# Antibody Fv variants against the END3 EH domain

The target is the EH domain of actin cytoskeleton-regulatory complex protein END3 from Eremothecium gossypii.

Target sequence: EIKKYWQIFSGLSPSDNKVTHDQVAPILHNSKLEAGVLGKIWFLSDIDGDGNLDFEEFVICMRLIFDMVNQNITAVPDELPDWLVPGSKVE

Starting Fv, numbered sequentially along each chain: VH: EVQLVQSGAEVKKPGSSVKVSCKASGYTFTSRYMHWVRQAPGQGLEWIGEIYPSSGDTKYNQKFKDRATLTVDKSTSTAYMELSSLRSEDTAVYYCARKVGRTPNGALHVWGQGTLVTVSS VL: DIQMTQSPSSVSASVGDRVTITCKASQSISDNLAWYQQKPGKSPKLLIYKASILKSGVPSRFSDSGSGTDFTLTISSLQPEDFATYFCQQTYSLPVTFGGGTKVEIK

In silico complex, binder last:
Amino acid sequence: EIKKYWQIFSGLSPSDNKVTHDQVAPILHNSKLEAGVLGKIWFLSDIDGDGNLDFEEFVICMRLIFDMVNQNITAVPDELPDWLVPGSKVE
Amino acid sequence: EVQLVQSGAEVKKPGSSVKVSCKASGYTFTSRYMHWVRQAPGQGLEWIGEIYPSSGDTKYNQKFKDRATLTVDKSTSTAYMELSSLRSEDTAVYYCARKVGRTPNGALHVWGQGTLVTVSS
Amino acid sequence: DIQMTQSPSSVSASVGDRVTITCKASQSISDNLAWYQQKPGKSPKLLIYKASILKSGVPSRFSDSGSGTDFTLTISSLQPEDFATYFCQQTYSLPVTFGGGTKVEIK
């Protein structure tokens, strides 16, 4: 799963190892999730709050989309579970 | 369930100190900033300070920097707020609250039930 | 420090009314704003964060509009459980600062 996400991330032409909202937007829109849901997913994924996603943040974004689309969760949580937060992002 | 459970109400004399505890459960205590906020009867909310439990690093509202001390006990997942040199205007409900997310843009997602501190002569 | 000016200080309204509460920051805070509801004897409850994200379990009748310095909380159709005091908070910088509160009470 991580290998697949890396292929997708690399295909978005990251700059300084990050992707912008515009670069990810086609994936977000293709999910068919409501705009408010997508906004919440983006907020949770952008852990450092710089408006761009590095690969670790991108994986969180893709996982949340996958779980919503496959109905593994019925609503996006207000905060990430501790096990999902990368150690490098502990502020 | 994420919970913040605070110590019980206290009655204090002017000039004394109070130490309020806030026991956290349901999340990794050391990974999230803990904030302290107070509310005088019938009034608004006033921020006292924050502590990062992993490092013990603190920031204080300048109004309280000489009287407030925030500490944690990582082994019991408990945060403490001590306020010294109490005055009658320190009568308030004191809340611990935990920030949303790990970025500076977080709101206070989880609040303790509050601890009433009454300072009376 | 960033001052948060909230108005009105109180509002009398009936069930079903549309209620609006404003919050103004003394400088731009972008979308770094949260709203809280507080009922007597209870701790504050987060309603909205990042100026637009509704906390899970909060009814859709609650919404926010605005960015930068001027923000508005709207309750589109007031319900009996919405009679409470509401506070805004900037999440942009330390020290943390709150609006003075708006008491929404039954007419």
């Amino acid at each position: 799963e991580i290998k697949k996400y890396w292929q997708i991330f690399s295909g978005l032409s990251p700059s300084d190892n990050k992707v912008t909202h515009d670069q990810v937007a086609p994936i977000l829109h293709n999910s068919k999730l409501e705009a408010g849901v997508l906004g919440k997913i983006w907020f949770l994924s952008d852990i450092d709050g710089d408006g761009n996603l590095d690969f670790e943040e991108f994986v969180i974004c893709m996982r949340l989309i996958f779980d919503m689309v496959n109905q593994n969760i019925t609503a996006v949580p207000d905060e990430l579970p501790d096990w999902l937060v990368p150690g490098s992002k502990v502020e | 369930e994420v919970q913040l459970v605070q110590s019980g109400a206290e009655v204090k004399k002017p000039g004394s100190s109070v130490k309020v505890s806030c026991k956290a459960s349901g999340y990794t205590f050391t990974s999230r900033y803990m904030h302290w906020v107070r509310q005088a009867p019938g009034q608004g909310l006033e921020w006292i300070g924050e502590i990062y439990p992993s490092s013990g690093d603190t920031k204080y509202n300048q109004k309280f920097k000489d009287r407030a001390t925030l500490t944690v006990d990582k082994s019991t997942s408990t945060a403490y707020m001590e306020l010294s040199s109490l005055r009658s205007e320190d009568t308030a409900v004191y809340y611990c609250a935990r920030k949303v997310g790990r970025t500076p843009n977080g709101a206070l997602h989880v609040w303790g039930q509050g601890t009433l501190v009454t300072v009376s002569s | 420090d960033i001052q948060m000016t909230q108005s009105p200080s109180s509002v009398s309204a009936s069930v079903g009314d549309r209620v609006t509460i404003t919050c103004k920051a003394s400088q731009s805070i972008s979308d770094n704003l949260a709203w809280y509801q507080q009922k007597p004897g209870k701790s504050p409850k987060l309603l909205i964060y990042k100026a637009s994200i509704l906390k899970s379990g909060v009814p859709s009748r609650f919404s926010d509009s605005g960015s930068g310095t001027d923000f508005t909380l709207t309750i589109s159709s007031l319900q009996p459980e919405d009679f409470a005091t509401y506070f805004c908070q900037q999440t942009y910088s330390l020290p943390v600062t709150f609006g003075g509160g708006t008491k929404v009470e039954i007419k």

All structures and outcomes here come from computed predictions of the interface, not from measurements.

## 1. VH H109R + VL K50L

This variant scores below the starting design, which remains the running best. The swaps put a long cation in CDR-H3 and remove one from CDR-L2. Neither Fv is placed reliably on the target, so contacts cannot explain the result, and neither swap can be blamed alone.

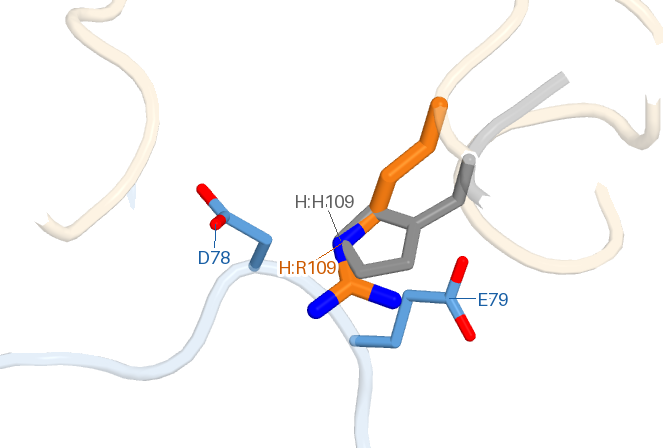
VH H109R near target D78 and E79, with the old side chain gray, the new one orange and target residues blue. Throughout, dashed lines are the polar contacts of just the one model drawn; a bond that most other predictions lack is treated as absent in the text.

## 2. VH S31F + VH V100I

The calculation slightly favors this pair, and both swaps are carried forward. The Fv now has a defined placement: F31 in CDR-H1 rests against target D82 and V90, while I100 in CDR-H3 meets target F43, D78 and E79. Added nonpolar surface may help seat the loops, although the two contributions are not separated.

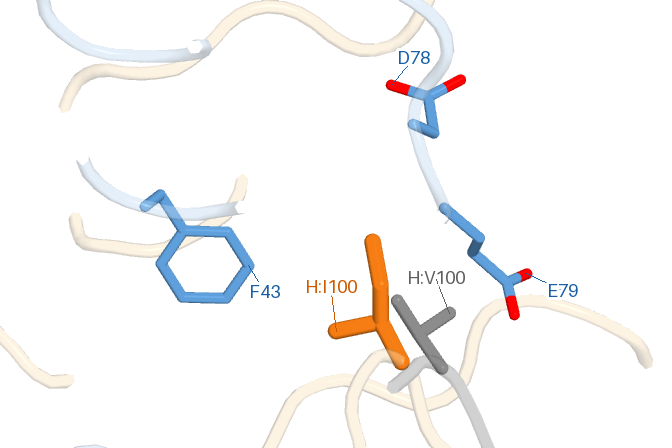
VH V100I with target F43, D78 and E79.

## 3. VH R102Y

VH R102Y is predicted to bind more tightly and becomes the running best. The CDR-H3 arginine hydrogen-bonds to the backbone of target K89, whereas tyrosine lies against target I47, V85 and V90 and hydrogen-bonds to target D82. An aromatic ring with a polar tip probably suits this hydrophobic patch and its acidic edge better than a flexible cation. The gain comes despite a lost hydrogen bond between VL Y49 and target D78.

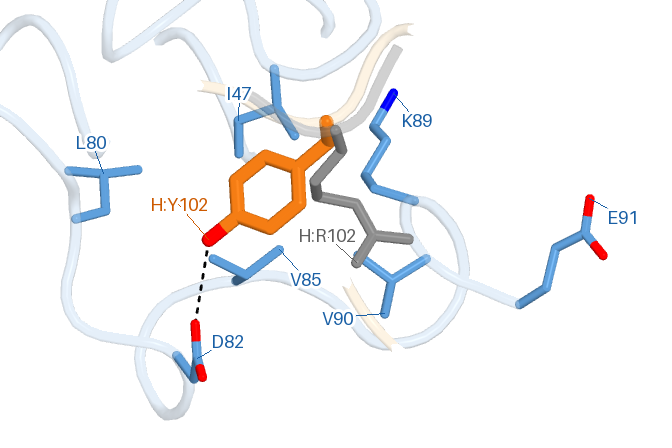
VH R102Y with target residues including I47, D82, V85, K89 and V90.

## 4. VL S56Y

This swap gives a slightly poorer predicted binder and is dropped. Serine in CDR-L2 hydrogen-bonds to target K40 and D78; tyrosine instead leans on target G39, K40 and F43, and the Fv shifts. VH V2 and Y27 reach target E79, and VH F31 reaches target V85. However, VH T28 and R32 lose polar links to target D82, as does VH Y52 to target V90. The bulky ring may cost more through displacement than it adds in packing.

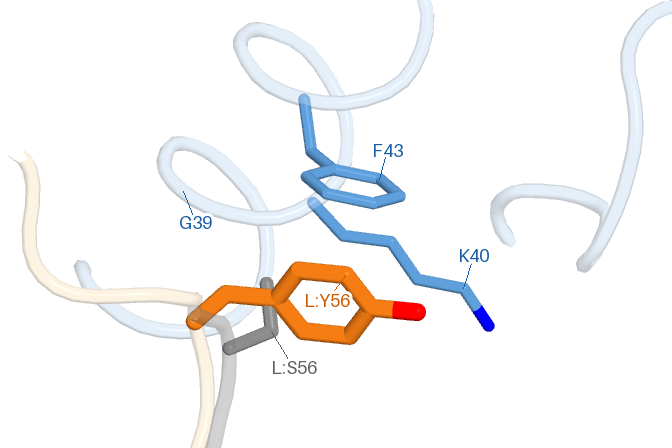
VL S56Y with target G39, K40 and F43, the old binder overlaid on the new pose.

## 5. VH F31T

VH F31T scores about level with the running best, so F31 stays. Threonine keeps the contact with target V90 but not the one with target D82, while VL Y49 regains its hydrogen bond to target D78. An aromatic ring appears dispensable here, perhaps because threonine's methyl group covers enough of the valine.

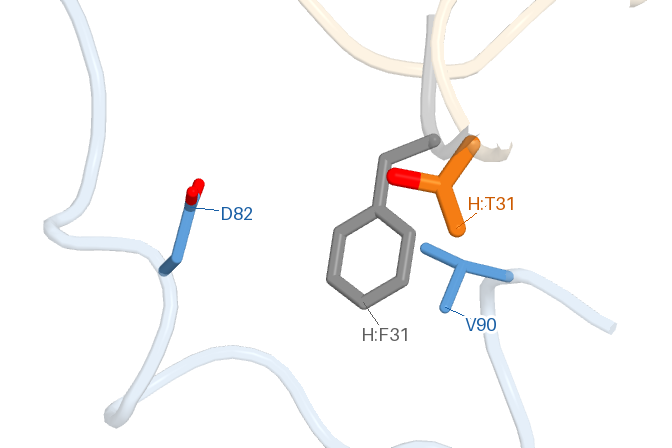
VH F31T with target D82 and V90.

## 6. VH R98H

VH R98H is expected to reduce affinity and is not kept. At the base of CDR-H3, a salt bridge to target E79 becomes a hydrogen bond. Histidine is shorter and mostly neutral, so it is probably a poorer partner for the carboxylate. VH I100 also loses touch with target D78. New contacts from VH R32 to target E79 and L80, and from VH Y52 to target V90, do not compensate.

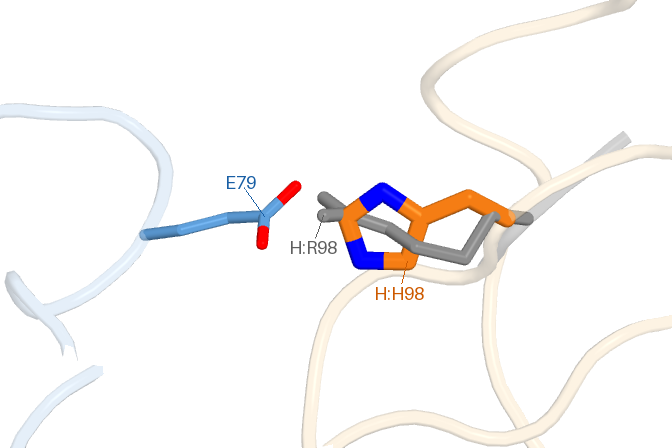
VH R98H with target E79.

## 7. VH T28K

This variant scores slightly above the running best and replaces it. Lysine in CDR-H1 gives up threonine's side-chain hydrogen bond to target D82 but keeps the backbone bond and the packing. The bond from VL Y49 to target D78 returns. Positive charge near an acidic surface may account for the small gain, though the lysine forms no salt bridge.

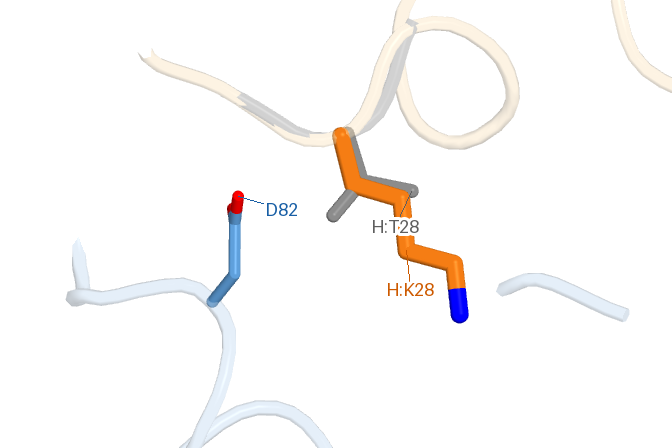
VH T28K with target D82.

## 8. VH H109Q

The calculation disfavors VH H109Q, and histidine is retained. At this CDR-H3 position both side chains press against target E79 and hydrogen-bond to it. The contacts therefore leave the decline unexplained.

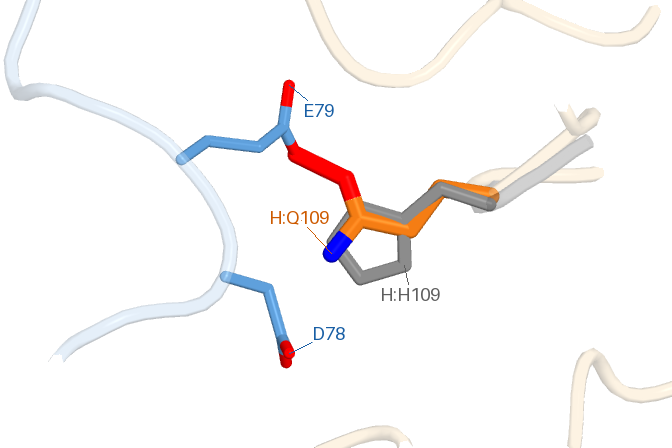
VH H109Q with target D78 and E79.

## 9. VH H109N

With VH H109N, predicted binding is essentially unchanged, and the running best stands. Asparagine keeps the hydrogen bond to target E79 without histidine's packing. VH I100 also parts from that glutamate, and VH R32 loses its salt bridge to target D82. Asparagine thus fares better than glutamine while preserving less of the interface, so contacts alone are a poor guide here.

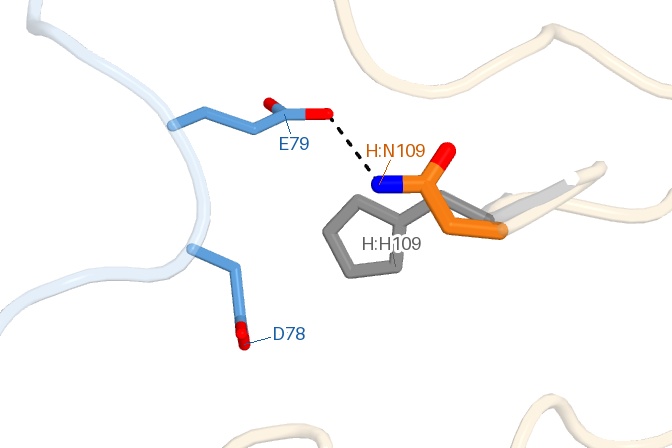
VH H109N with target D78 and E79.

## 10. VL S56A

VL S56A is neither favored nor disfavored, and serine stays. Removing the hydroxyl eliminates the side-chain hydrogen bonds to target K40 and D78, while the backbone bond to D78 survives. Together with the tyrosine result, this suggests that small size matters more than the hydroxyl.

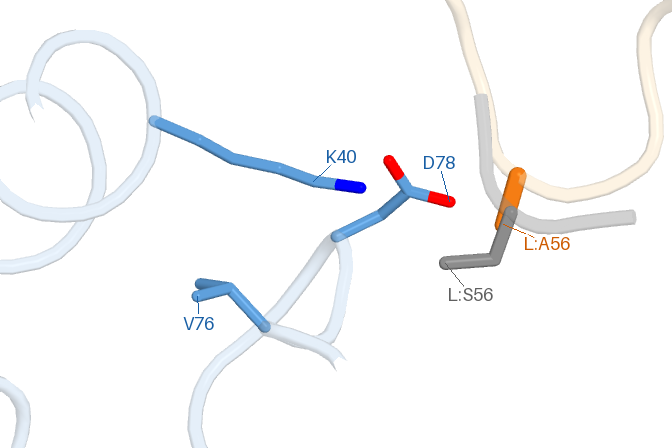
VL S56A with target K40, V76 and D78.

## 11. VL K55M

This variant is a comparable predicted binder and is not adopted. The CDR-L2 lysine only grazes target D78, whereas methionine settles against it. Meanwhile VL Y49 and S56 lose hydrogen bonds to target D78 and K40, respectively, and VL I53 leaves target F43. The gain and the neighboring losses may cancel.

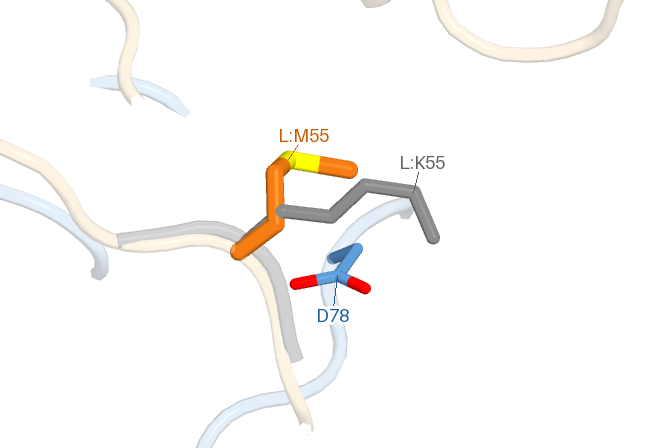
VL K55M with target D78.

## 12. VH Y52M

VH Y52M has little effect on expected affinity, leaving tyrosine in place. The hydrogen bond from this CDR-H2 residue to the backbone of target V90 disappears, and methionine finds no lasting partner. VH H109 loses its bond to target E79, while VH T103 and VL I53 pick up target G49 and G39, respectively. The tyrosine's bond seems either minor or readily offset.

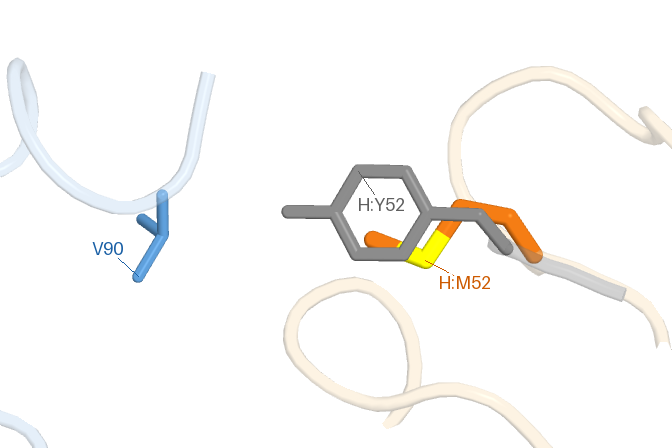
VH Y52M with target V90.

## 13. VH F31T + VH I100M

The pair scores about the same as the running best, and neither swap is kept. T31 again touches target V90 but not D82. M100 holds target F43 and E79 but releases D78, and the salt bridge from VH R32 to target D82 is lost. Since F31T alone is also neutral, methionine is probably an adequate hydrophobic substitute for isoleucine.

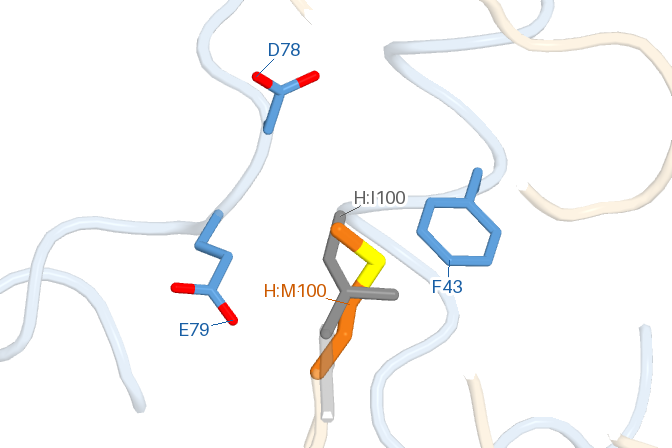
VH I100M with target F43, D78 and E79.

## 14. VH T103D

VH T103D is predicted to bind more weakly and is set aside. Threonine in CDR-H3 sits against target D48, whereas aspartate contacts target F43 and G49, plausibly because the carboxylates repel. VH Y102 and H109 lose packing with target V90 and E79, respectively, and VL Y49 loses its bond to target D78. A new salt bridge from VL K55 to target D78 and contact between VL I53 and target G39 do not make up the difference.

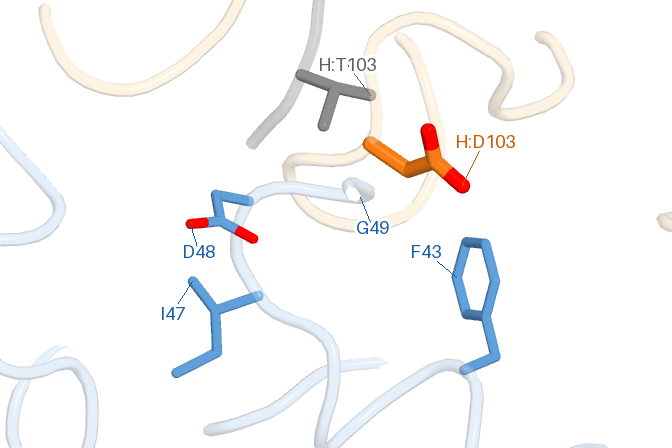
VH T103D with target F43, I47, D48 and G49.

## 15. VH K99V

VH K99V is expected to enhance affinity and becomes the running best. Both side chains merely brush target E79, and the links from VH R32 to target D82 and VL Y49 to target D78 are lost. Direct contacts do not account for the gain. One possibility is that the β-branched valine steadies CDR-H3 between VH R98 and I100.

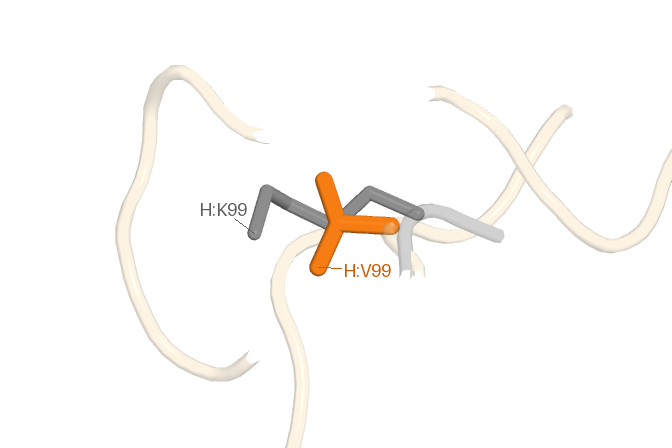
Close-up of VH K99V.

## The resulting design and what the predictions favor

The best design overall carries VH T28K + S31F + K99V + V100I + R102Y, with VL unchanged. It scores far above the start, and its interface is modelled with moderate confidence.

Final sequence: VH: EVQLVQSGAEVKKPGSSVKVSCKASGYKFTFRYMHWVRQAPGQGLEWIGEIYPSSGDTKYNQKFKDRATLTVDKSTSTAYMELSSLRSEDTAVYYCARVIGYTPNGALHVWGQGTLVTVSS VL: DIQMTQSPSSVSASVGDRVTITCKASQSISDNLAWYQQKPGKSPKLLIYKASILKSGVPSRFSDSGSGTDFTLTISSLQPEDFATYFCQQTYSLPVTFGGGTKVEIK

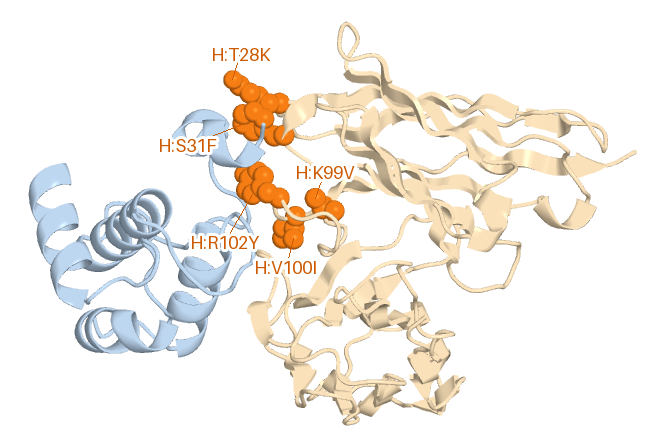
The final complex, with the target pale blue, the binder pale orange and side chains that differ from the start as orange spheres.

The predictions favor covering the target's nonpolar surfaces. Tyrosine at VH 102 suits target I47, V85 and V90 better than arginine does, with phenylalanine or threonine alongside at VH 31. Target F43 takes isoleucine or methionine at VH 100 and also meets VL Y49, K50 and I53.

Along the acidic stretch, they favor cations and hydrogen-bond donors. Target E79 pairs with VH R98 and R32 and accepts histidine or asparagine at VH 109. Lysine is slightly preferred at VH 28, beside target D82, and a small residue at VL 56 preserves the backbone bond to target D78. At VH 99, which hardly reaches the target, valine is preferred to lysine.

The calculations argue against histidine at VH 98, glutamine at VH 109, aspartate at VH 103 beside target D48 and, more mildly, a bulky tyrosine at VL 56.